Shaping a nanobody to a PTS-regulatory domain protein

A glutamate on one helix of the target, a PTS-regulatory domain protein from an unclassified Geomicrobium, offered a charged hydrogen-bonding partner amid largely nonpolar neighbors. The binder modelled against this site was a nanobody. All structures and binding effects described here were inferred by computation, and none was observed experimentally.

Target sequence: MSIQERLELLLNGDVISQKAASITSKAADRLPKNASTDHVTMLVTHLATALTRMERGEELDKPAPALVKEVEAMSIKPEIQNELVWIEEQVGSNLPEEERIFLKIHYATLFNQ

Starting nanobody: QVKLEESGGGLVQAGGSLRLSCAASGSTIFISKIGWFRQAPGKEREFVADINIFDSGKYYADSVKGRFTIYRDNYKNTVYLQMNSLKPEDTAVYYCNAHNFKIGEDYWGQGTQVTVSS

Folding the sequences together gives this model.
């Protein structure tokens, strides 16, 4: 199943919004050409769902404190920080710190970190 | 590596309840799902339930739907399986399982015995 087919499935089920689907599709286009399809699918599903929950005023899931410590100890590549900034520009606001933690995990699998 | 420690098993009468716990420690950064499998003597290990760490999505085997509830305590990095309306056929060793989505590998706890008497 392609990324576009995945997004269309989520849209048709009202799981994600049109805005979330558009931002997520563009985020996927920014990934390295050799990124694993499974890892891209994990990111796409998570990001589109999280953005939709934010738009709808729904509470996002929070990472366990131990997981936060693991991620904060990670030396992330500048490319990952660039992607997070770009997403915030598309959304028009800062991402909750808890969501930045999950996104760093997903992007770490995509940028060979 | 992630380490999984199960607890909460025991002996209970049919119709009773137990809560299993799976504490995850060590390297948890790429764990996408934590869940439970069970194995009765002479049978294959079977899926019971799991929870997705990123979105809290939950899946149940048909045989336990409506009786078992999986949930996690974000504060303690622990996943629970609340088992209600227990039947003798629920008797098994219950194993915690964690999936690392970066490398596609599964990790297992040592198991905890659940025995449901009639």
């Amino acid at each position: 199943m392609s990324i576009q087919e995945r997004l269309e499935l989520l849209l048709n089920g009202d799981v994600i919004s049109q805005k979330a689907a558009s931002i997520t599709s563009k985020a996927a286009d920014r990934l390295p050409k050799n990124a694993s399809t499974d890892h891209v699918t994990m990111l796409v599903t998570h990001l589109a769902t999280a953005l939709t929950r934010m738009e709808r005023g729904e509470e996002l899931d929070k990472p366990a404190p131990a997981l936060v410590k693991e991620v904060e100890a990670m030396s992330i590549k500048p490319e990952i920080q660039n992607e997070l900034v770009w997403i915030e520009e598309q959304v028009g606001s800062n991402l909750p710190e808890e969501e930045r933690i999950f996104l760093k995990i997903h992007y770490a699998t995509l940028f060979n970190q | 590596q992630v380490k999984l420690e199960e607890s909460g098993g025991g002996l209970v009468q049919a119709g009773g309840s137990l809560r299993l716990s799976c504490a995850a420690s060590g390297s948890t950064i790429f764990i996408s799902k934590i869940g439970w499998f069970r194995q009765a003597p002479g049978k294959e290990r079977e899926f019971v339930a799991d929870i997705n760490i990123f979105d809290s999505g939950k899946y149940y085997a048909d045989s336990v739907k409506g009786r078992f509830t999986i949930y996690r305590d974000n504060y303690k990095n622990t996943v629970y399986l609340q088992m209600n309306s227990l039947k003798p056929e629920d008797t098994a060793v219950y194993y915690c399982n964690a999936h690392n989505f970066k490398i596609g590998e599964d990790y297992w706890g040592q198991g905890t015995q659940v025995t449901v008497s009639s």

Residues were numbered sequentially along each chain, without an antibody numbering scheme. In the binder's CDR1, Thr28 and Ile29 hydrogen-bonded to the target's Glu70, while Phe30 lay against target Ile105, Ala108 and Thr109. In CDR2, Phe54 occupied a hydrophobic patch and Ser56 bonded to target Asp61. In CDR3, the backbone of Phe101 and Lys102 engaged target His39. Every mutation was made in the binder, and each step was built on and compared with the best design so far.

In the first step, D55G+S56D made the nanobody a much poorer predicted binder. Ser56 had donated a hydrogen bond to the target's Asp61, which Asp55 only grazed. The variant could not be placed reliably on the target. An aspartate at 56 may have been repelled by Asp61, although glycine could also have loosened the loop.

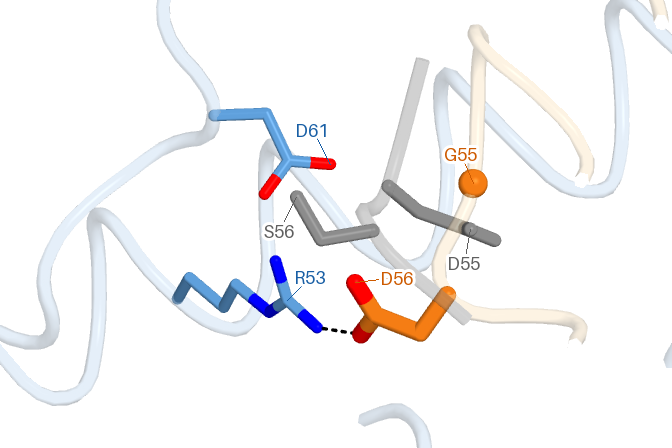
D55G+S56D near target Arg53 and Asp61, with old side chains in gray, new ones in orange and target residues in blue. Here and below, any dashes link polar atoms that lie close in one sampled model; the description keeps to bonds found in a majority of the models.

Next came T28F, which raised the predicted affinity greatly. Phenylalanine gave up threonine's side-chain hydrogen bond to target Glu70, kept the backbone bond and settled against target Ala66. Binder Ser27 now bonded to Glu70 and binder Asn74 met target Ala64, though Ile29 lost touch with target Ile105. The loop seemed to have gained nonpolar contact while still satisfying the glutamate. T28F was carried forward.

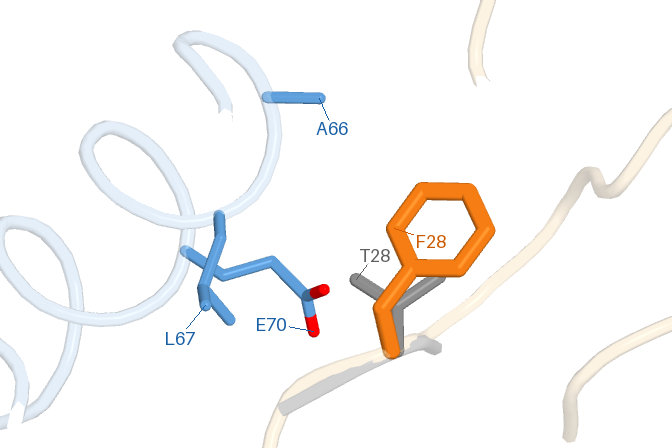
T28F beside target Ala66, Leu67 and Glu70.

The F54Y variant showed far poorer binding in the model. Phe54 had nestled among target Met42, Phe102, Ile105 and His106. Tyrosine lost the His106 contact, and the bond from binder Ser56 to target Asp61 also disappeared. The added hydroxyl may have been hard to accommodate in this mostly nonpolar patch, displacing the loop.

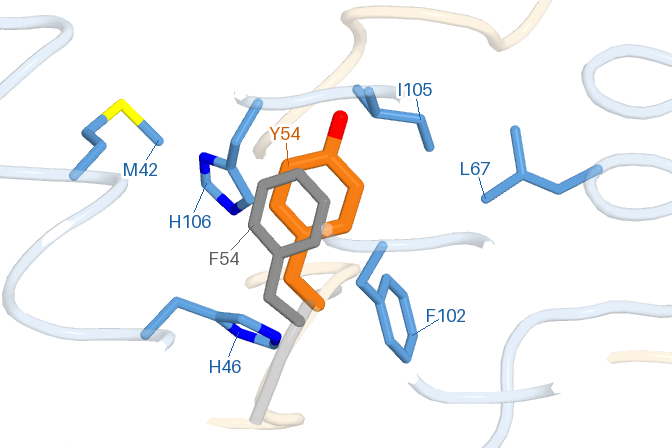
F54Y among target Met42, His46, Leu67, Phe102, Ile105 and His106.

With I29N, predicted binding got much worse. Ile29 had rested against target Leu67, Glu70, Val71 and Met74, and its replacement left no dependable model of the complex. Asparagine is similar in size but polar, and these surroundings probably offered its amide little compensation for leaving water.

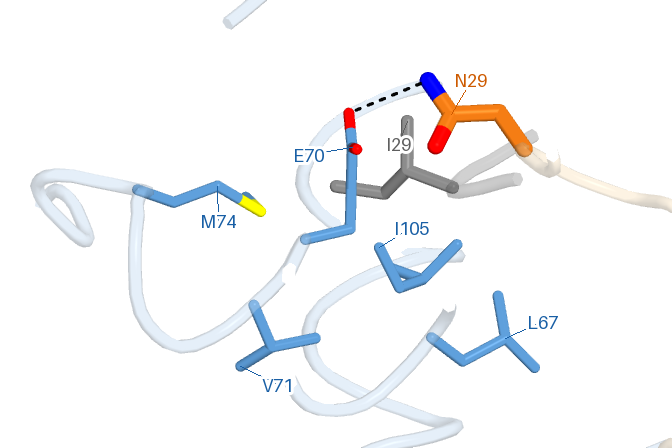
I29N with target Leu67, Glu70, Val71, Met74 and Ile105.

The next change was G26Y+S56Y, and the computed outcome was a steep decline. Gly26 had only brushed target Glu70, whereas Ser56 had bonded to target Asp61. No convincing binding arrangement emerged. Either large ring might have crowded a position previously filled by a very small residue.

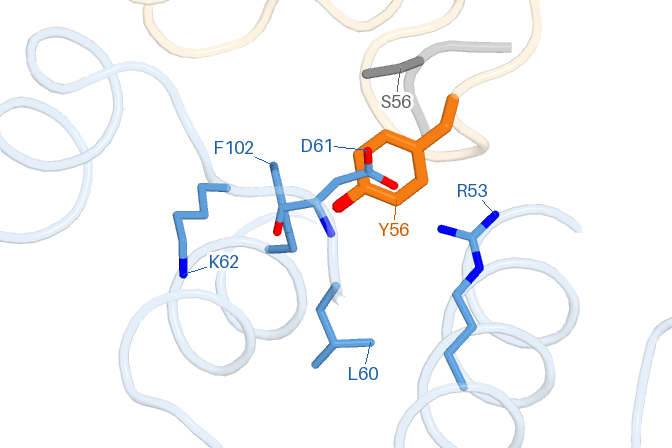
S56Y laid onto the earlier design's pose, near target Arg53, Leu60, Asp61, Lys62 and Phe102.

F28T+G104N was predicted to impair binding. Threonine regained its side-chain bond to target Glu70, and binder Ile29 again reached target Ile105, but the Ala66 contact and binder Ser27's bond to Glu70 were lost. Binder position 104 made no lasting contact as either residue. This reversal of the T28F contacts supported the value of the ring.

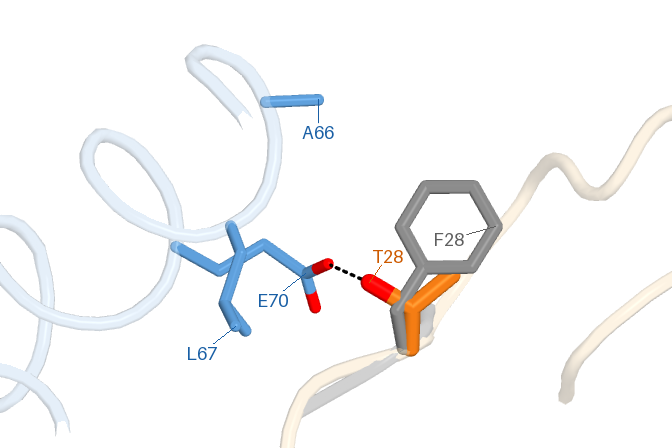
F28T beside target Ala66, Leu67 and Glu70.

D55T made the nanobody a far weaker binder in the prediction. Aspartate and threonine both merely skimmed target Arg53 and Asp61, so the contacts did not explain the loss. Threonine branches close to the backbone and may have suited the shape of the loop less well.

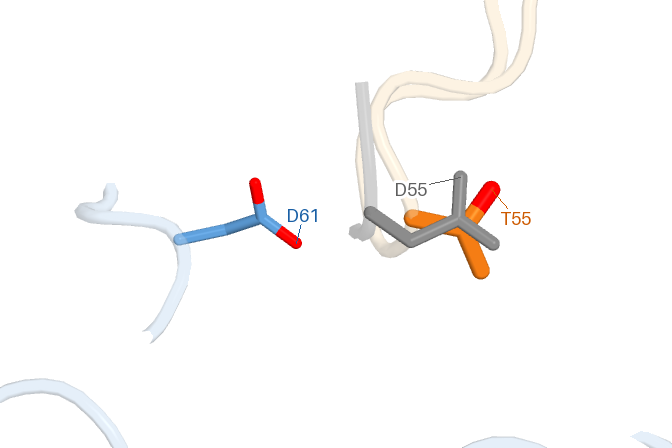
D55T next to target Asp61.

For S27G+F28L, the expected affinity was lowered. Glycine replaced serine's side-chain bond to target Glu70 with a backbone bond. Leucine touched target Leu67 and Glu70 as well as Ala66, while binder Ile29 lost its hold on Leu67. Wider contact at 28 was thus no guarantee of a gain, although the two mutations could not be judged separately.

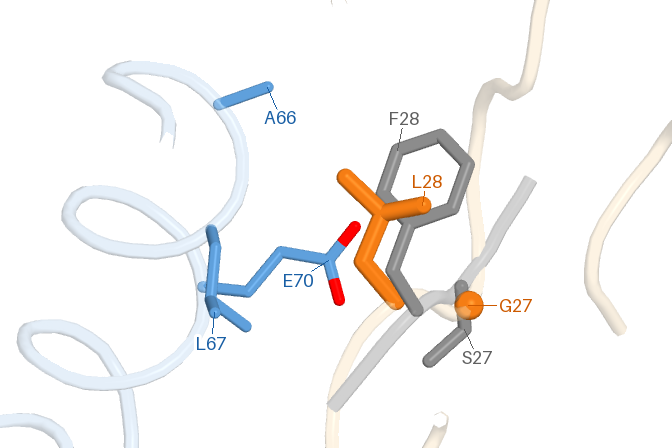
S27G+F28L with target Ala66, Leu67 and Glu70.

The S32F+D55G variant showed much poorer predicted binding, and its position on the target was uncertain. Ser32 had lain at the fringe of target Met42, and Asp55 at the fringe of Arg53 and Asp61. Phenylalanine may have lacked room, but D55G had now appeared in two unfavorable pairs and was also suspect.

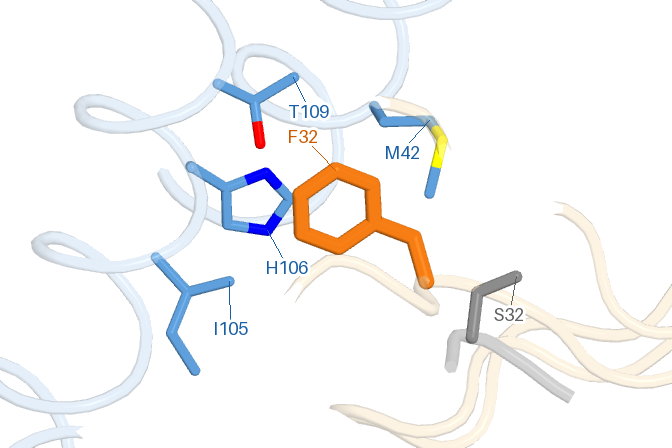
S32F near target Met42, Ile105, His106 and Thr109.

When it came to I29L+D55N, modelled binding got better. Leucine kept the backbone bond to target Glu70 and the contact with Met74, but no longer packed against Leu67, Glu70 or Val71. Asn55 remained in marginal contact with target Asp61. These sparser contacts did not explain the gain, though removing a negative charge near Asp61 while keeping aspartate's shape may have helped. Both mutations were retained.

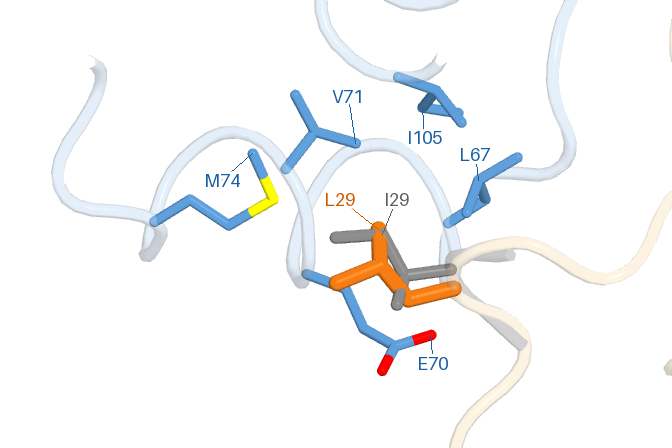
I29L with target Leu67, Glu70, Val71, Met74 and Ile105.

S56T+K102Y was then introduced, and the outcome was a large predicted decline. Thr56 preserved the bond to target Asp61. Binder Tyr102 kept lysine's backbone bond to target His39 and its contact with Thr109, and also leaned against His39. The contacts gave no clear reason for the loss; the missing positive charge and the extra branch at 56 were both possible causes.

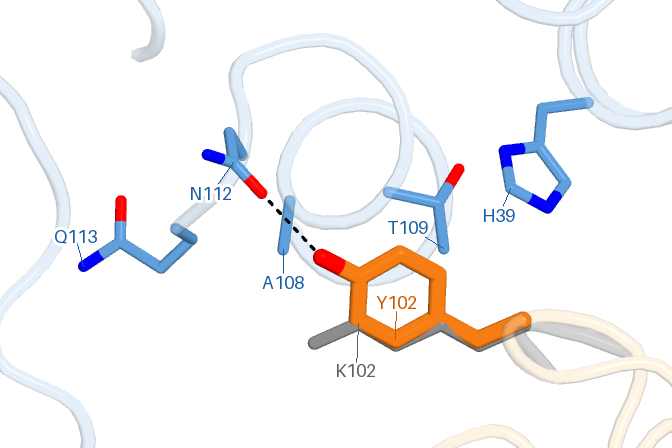
K102Y near target His39, Ala108, Thr109, Asn112 and Gln113.

S27Y probably impaired binding severely, as the calculation could not settle on a bound arrangement. Ser27 had hydrogen-bonded to target Glu70. Tyrosine also has a hydroxyl, but holds it at the far end of a rigid ring, where it presumably could not make the same short connection.

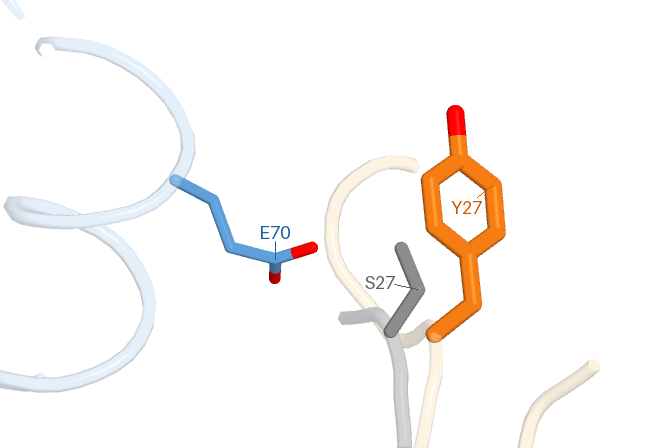
S27Y laid onto the earlier design's pose, beside target Glu70.

F54G+G104N made the nanobody a better predicted binder. Removing the ring sacrificed its contacts with target Met42, Phe102, Ile105 and His106, but the backbone of Gly54 now bonded to target Asp61. Binder Asn55 gained a backbone bond to target Arg53, and Leu29 came to rest against target Glu70 and Ile105. Asn104 made no persistent contact. Glycine's flexibility may have let CDR2 seat differently, although neither mutation was tested alone. Both were carried forward.

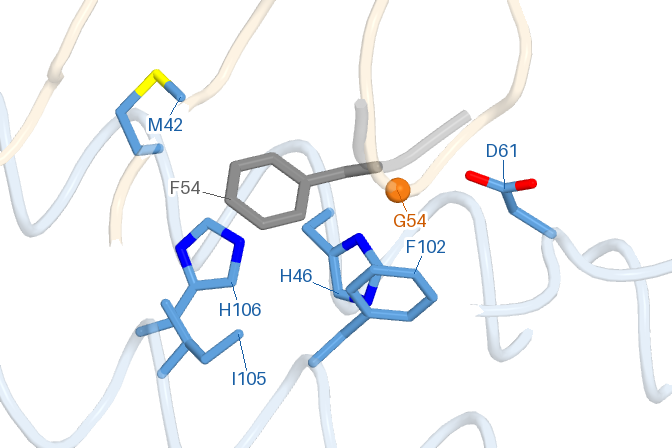
F54G with target Met42, His46, Asp61, Phe102, Ile105 and His106.

With F28I+N55T, the computed affinity fell. Isoleucine kept the backbone bond to target Glu70 and touched Leu67 as well as Ala66, while Thr55 preserved the backbone bond to target Arg53. No lost contact accounted for the result, but it agreed with the earlier setbacks for threonine at 55 and for variants lacking Phe28.

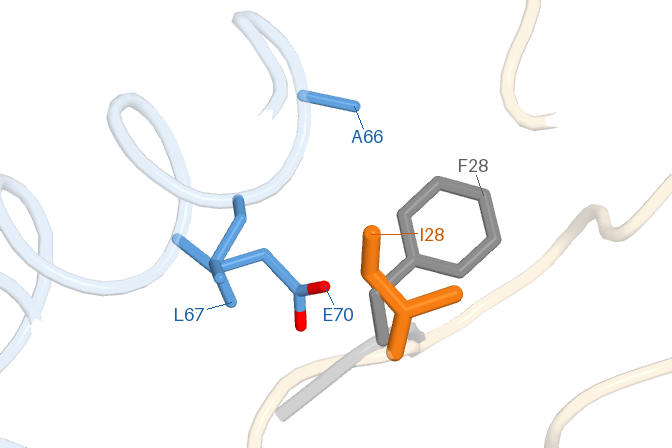
F28I beside target Ala66, Leu67 and Glu70.

The L29T+S32E variant was predicted to bind far more poorly and yielded no trustworthy complex. Leu29 had lain against target Glu70, Met74 and Ile105, while Ser32 had scarcely reached Met42. Threonine offered less nonpolar surface, and glutamate brought a charge near a hydrophobic patch. Either could have been responsible.

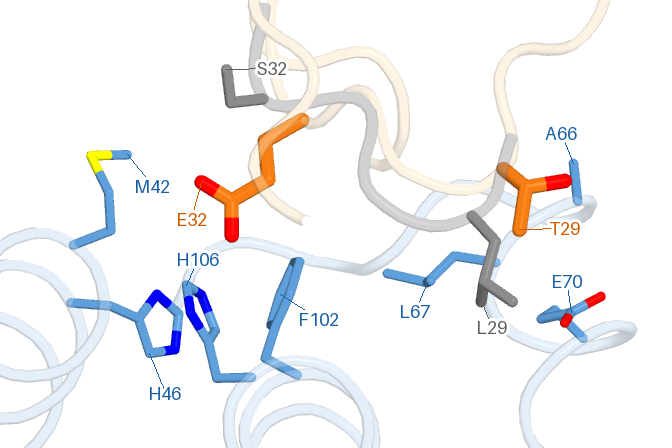
L29T+S32E with target Met42, His46, Ala66, Leu67, Glu70, Phe102 and His106.

For S27G+L29A, predicted binding got much worse. Gly27 lost the hydrogen bond to target Glu70, and Ala29 held on to Glu70 but fell short of Met74 and Ile105. Binder Phe28 gained contact with target Leu67, the backbone bonding to target Asp61 shifted from Gly54 to Asn55 and Ser56, and binder Asn74 lost its bond to target Lys62. Trimming CDR1 appeared to have disturbed the wider interface.

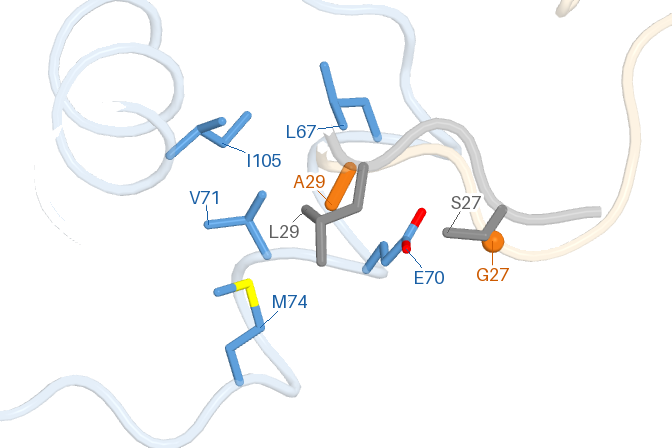
S27G+L29A with target Leu67, Glu70, Val71, Met74 and Ile105.

The change S27N+F28M brought a sharp decline in expected binding. Ser27 and Phe28 had both bonded to target Glu70, with the ring resting on Ala66, and no secure placement was found for their replacements. The longer amide and the flexible methionine may have been unable to reproduce that geometry.

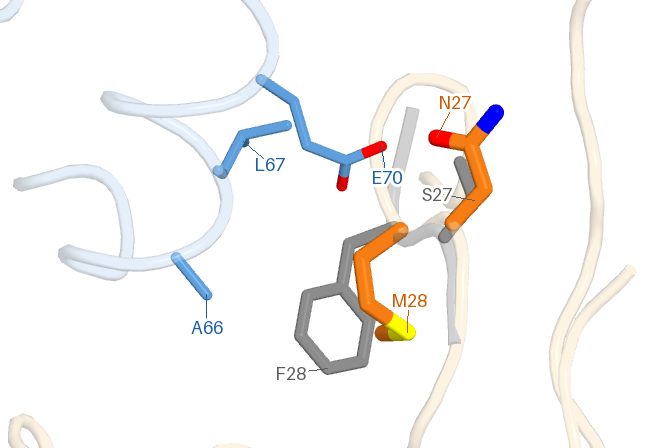
S27N+F28M laid onto the earlier design's pose, near target Ala66, Leu67 and Glu70.

The best design overall carried T28F+I29L+F54G+D55N+G104N. It was predicted to bind far better than the starting nanobody, with a confidently modelled interface.

Final nanobody: QVKLEESGGGLVQAGGSLRLSCAASGSFLFISKIGWFRQAPGKEREFVADINIGNSGKYYADSVKGRFTIYRDNYKNTVYLQMNSLKPEDTAVYYCNAHNFKINEDYWGQGTQVTVSS

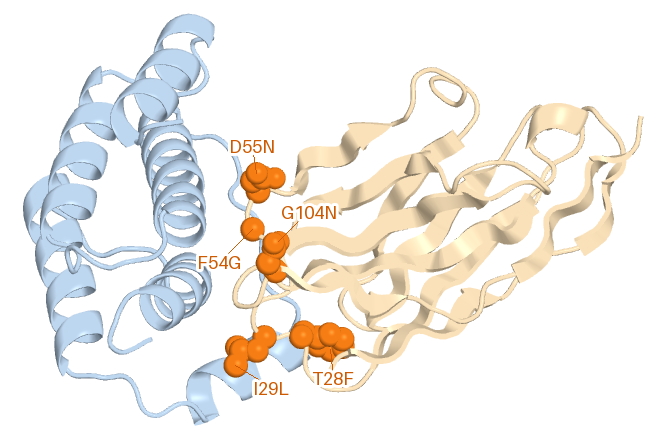
The whole final complex, with the target in pale blue, the binder in pale orange and side chains that differ from the start as orange spheres.

Taken together, the predictions favored a CDR1 organized around the target's Glu70, with a small hydroxyl side chain at binder position 27 and backbone bonds from 28 and 29. They favored phenylalanine at 28 over target Ala66, and a large aliphatic residue at 29 reaching target Met74. Binder Phe30 and Phe101 covered the nonpolar surface around target Ile105 and Thr109, and the backbone of 101 and 102 held target His39, though neither phenylalanine was varied.

Near target Arg53 and Asp61, the predictions favored a compact, polar CDR2 of Gly54, Asn55 and Ser56. The binder's framework supported it, with Arg72 forming a salt bridge to target Asp61 and Asn74 engaging target Lys62 and Ala64. The clearest things to avoid, each tested alone, were tyrosine at 27 or 54, asparagine at 29 and threonine at 55. Paired mutations also argued, less directly, against shrinking position 29, placing bulk or negative charge at 32 or 56, and putting glycine at 55.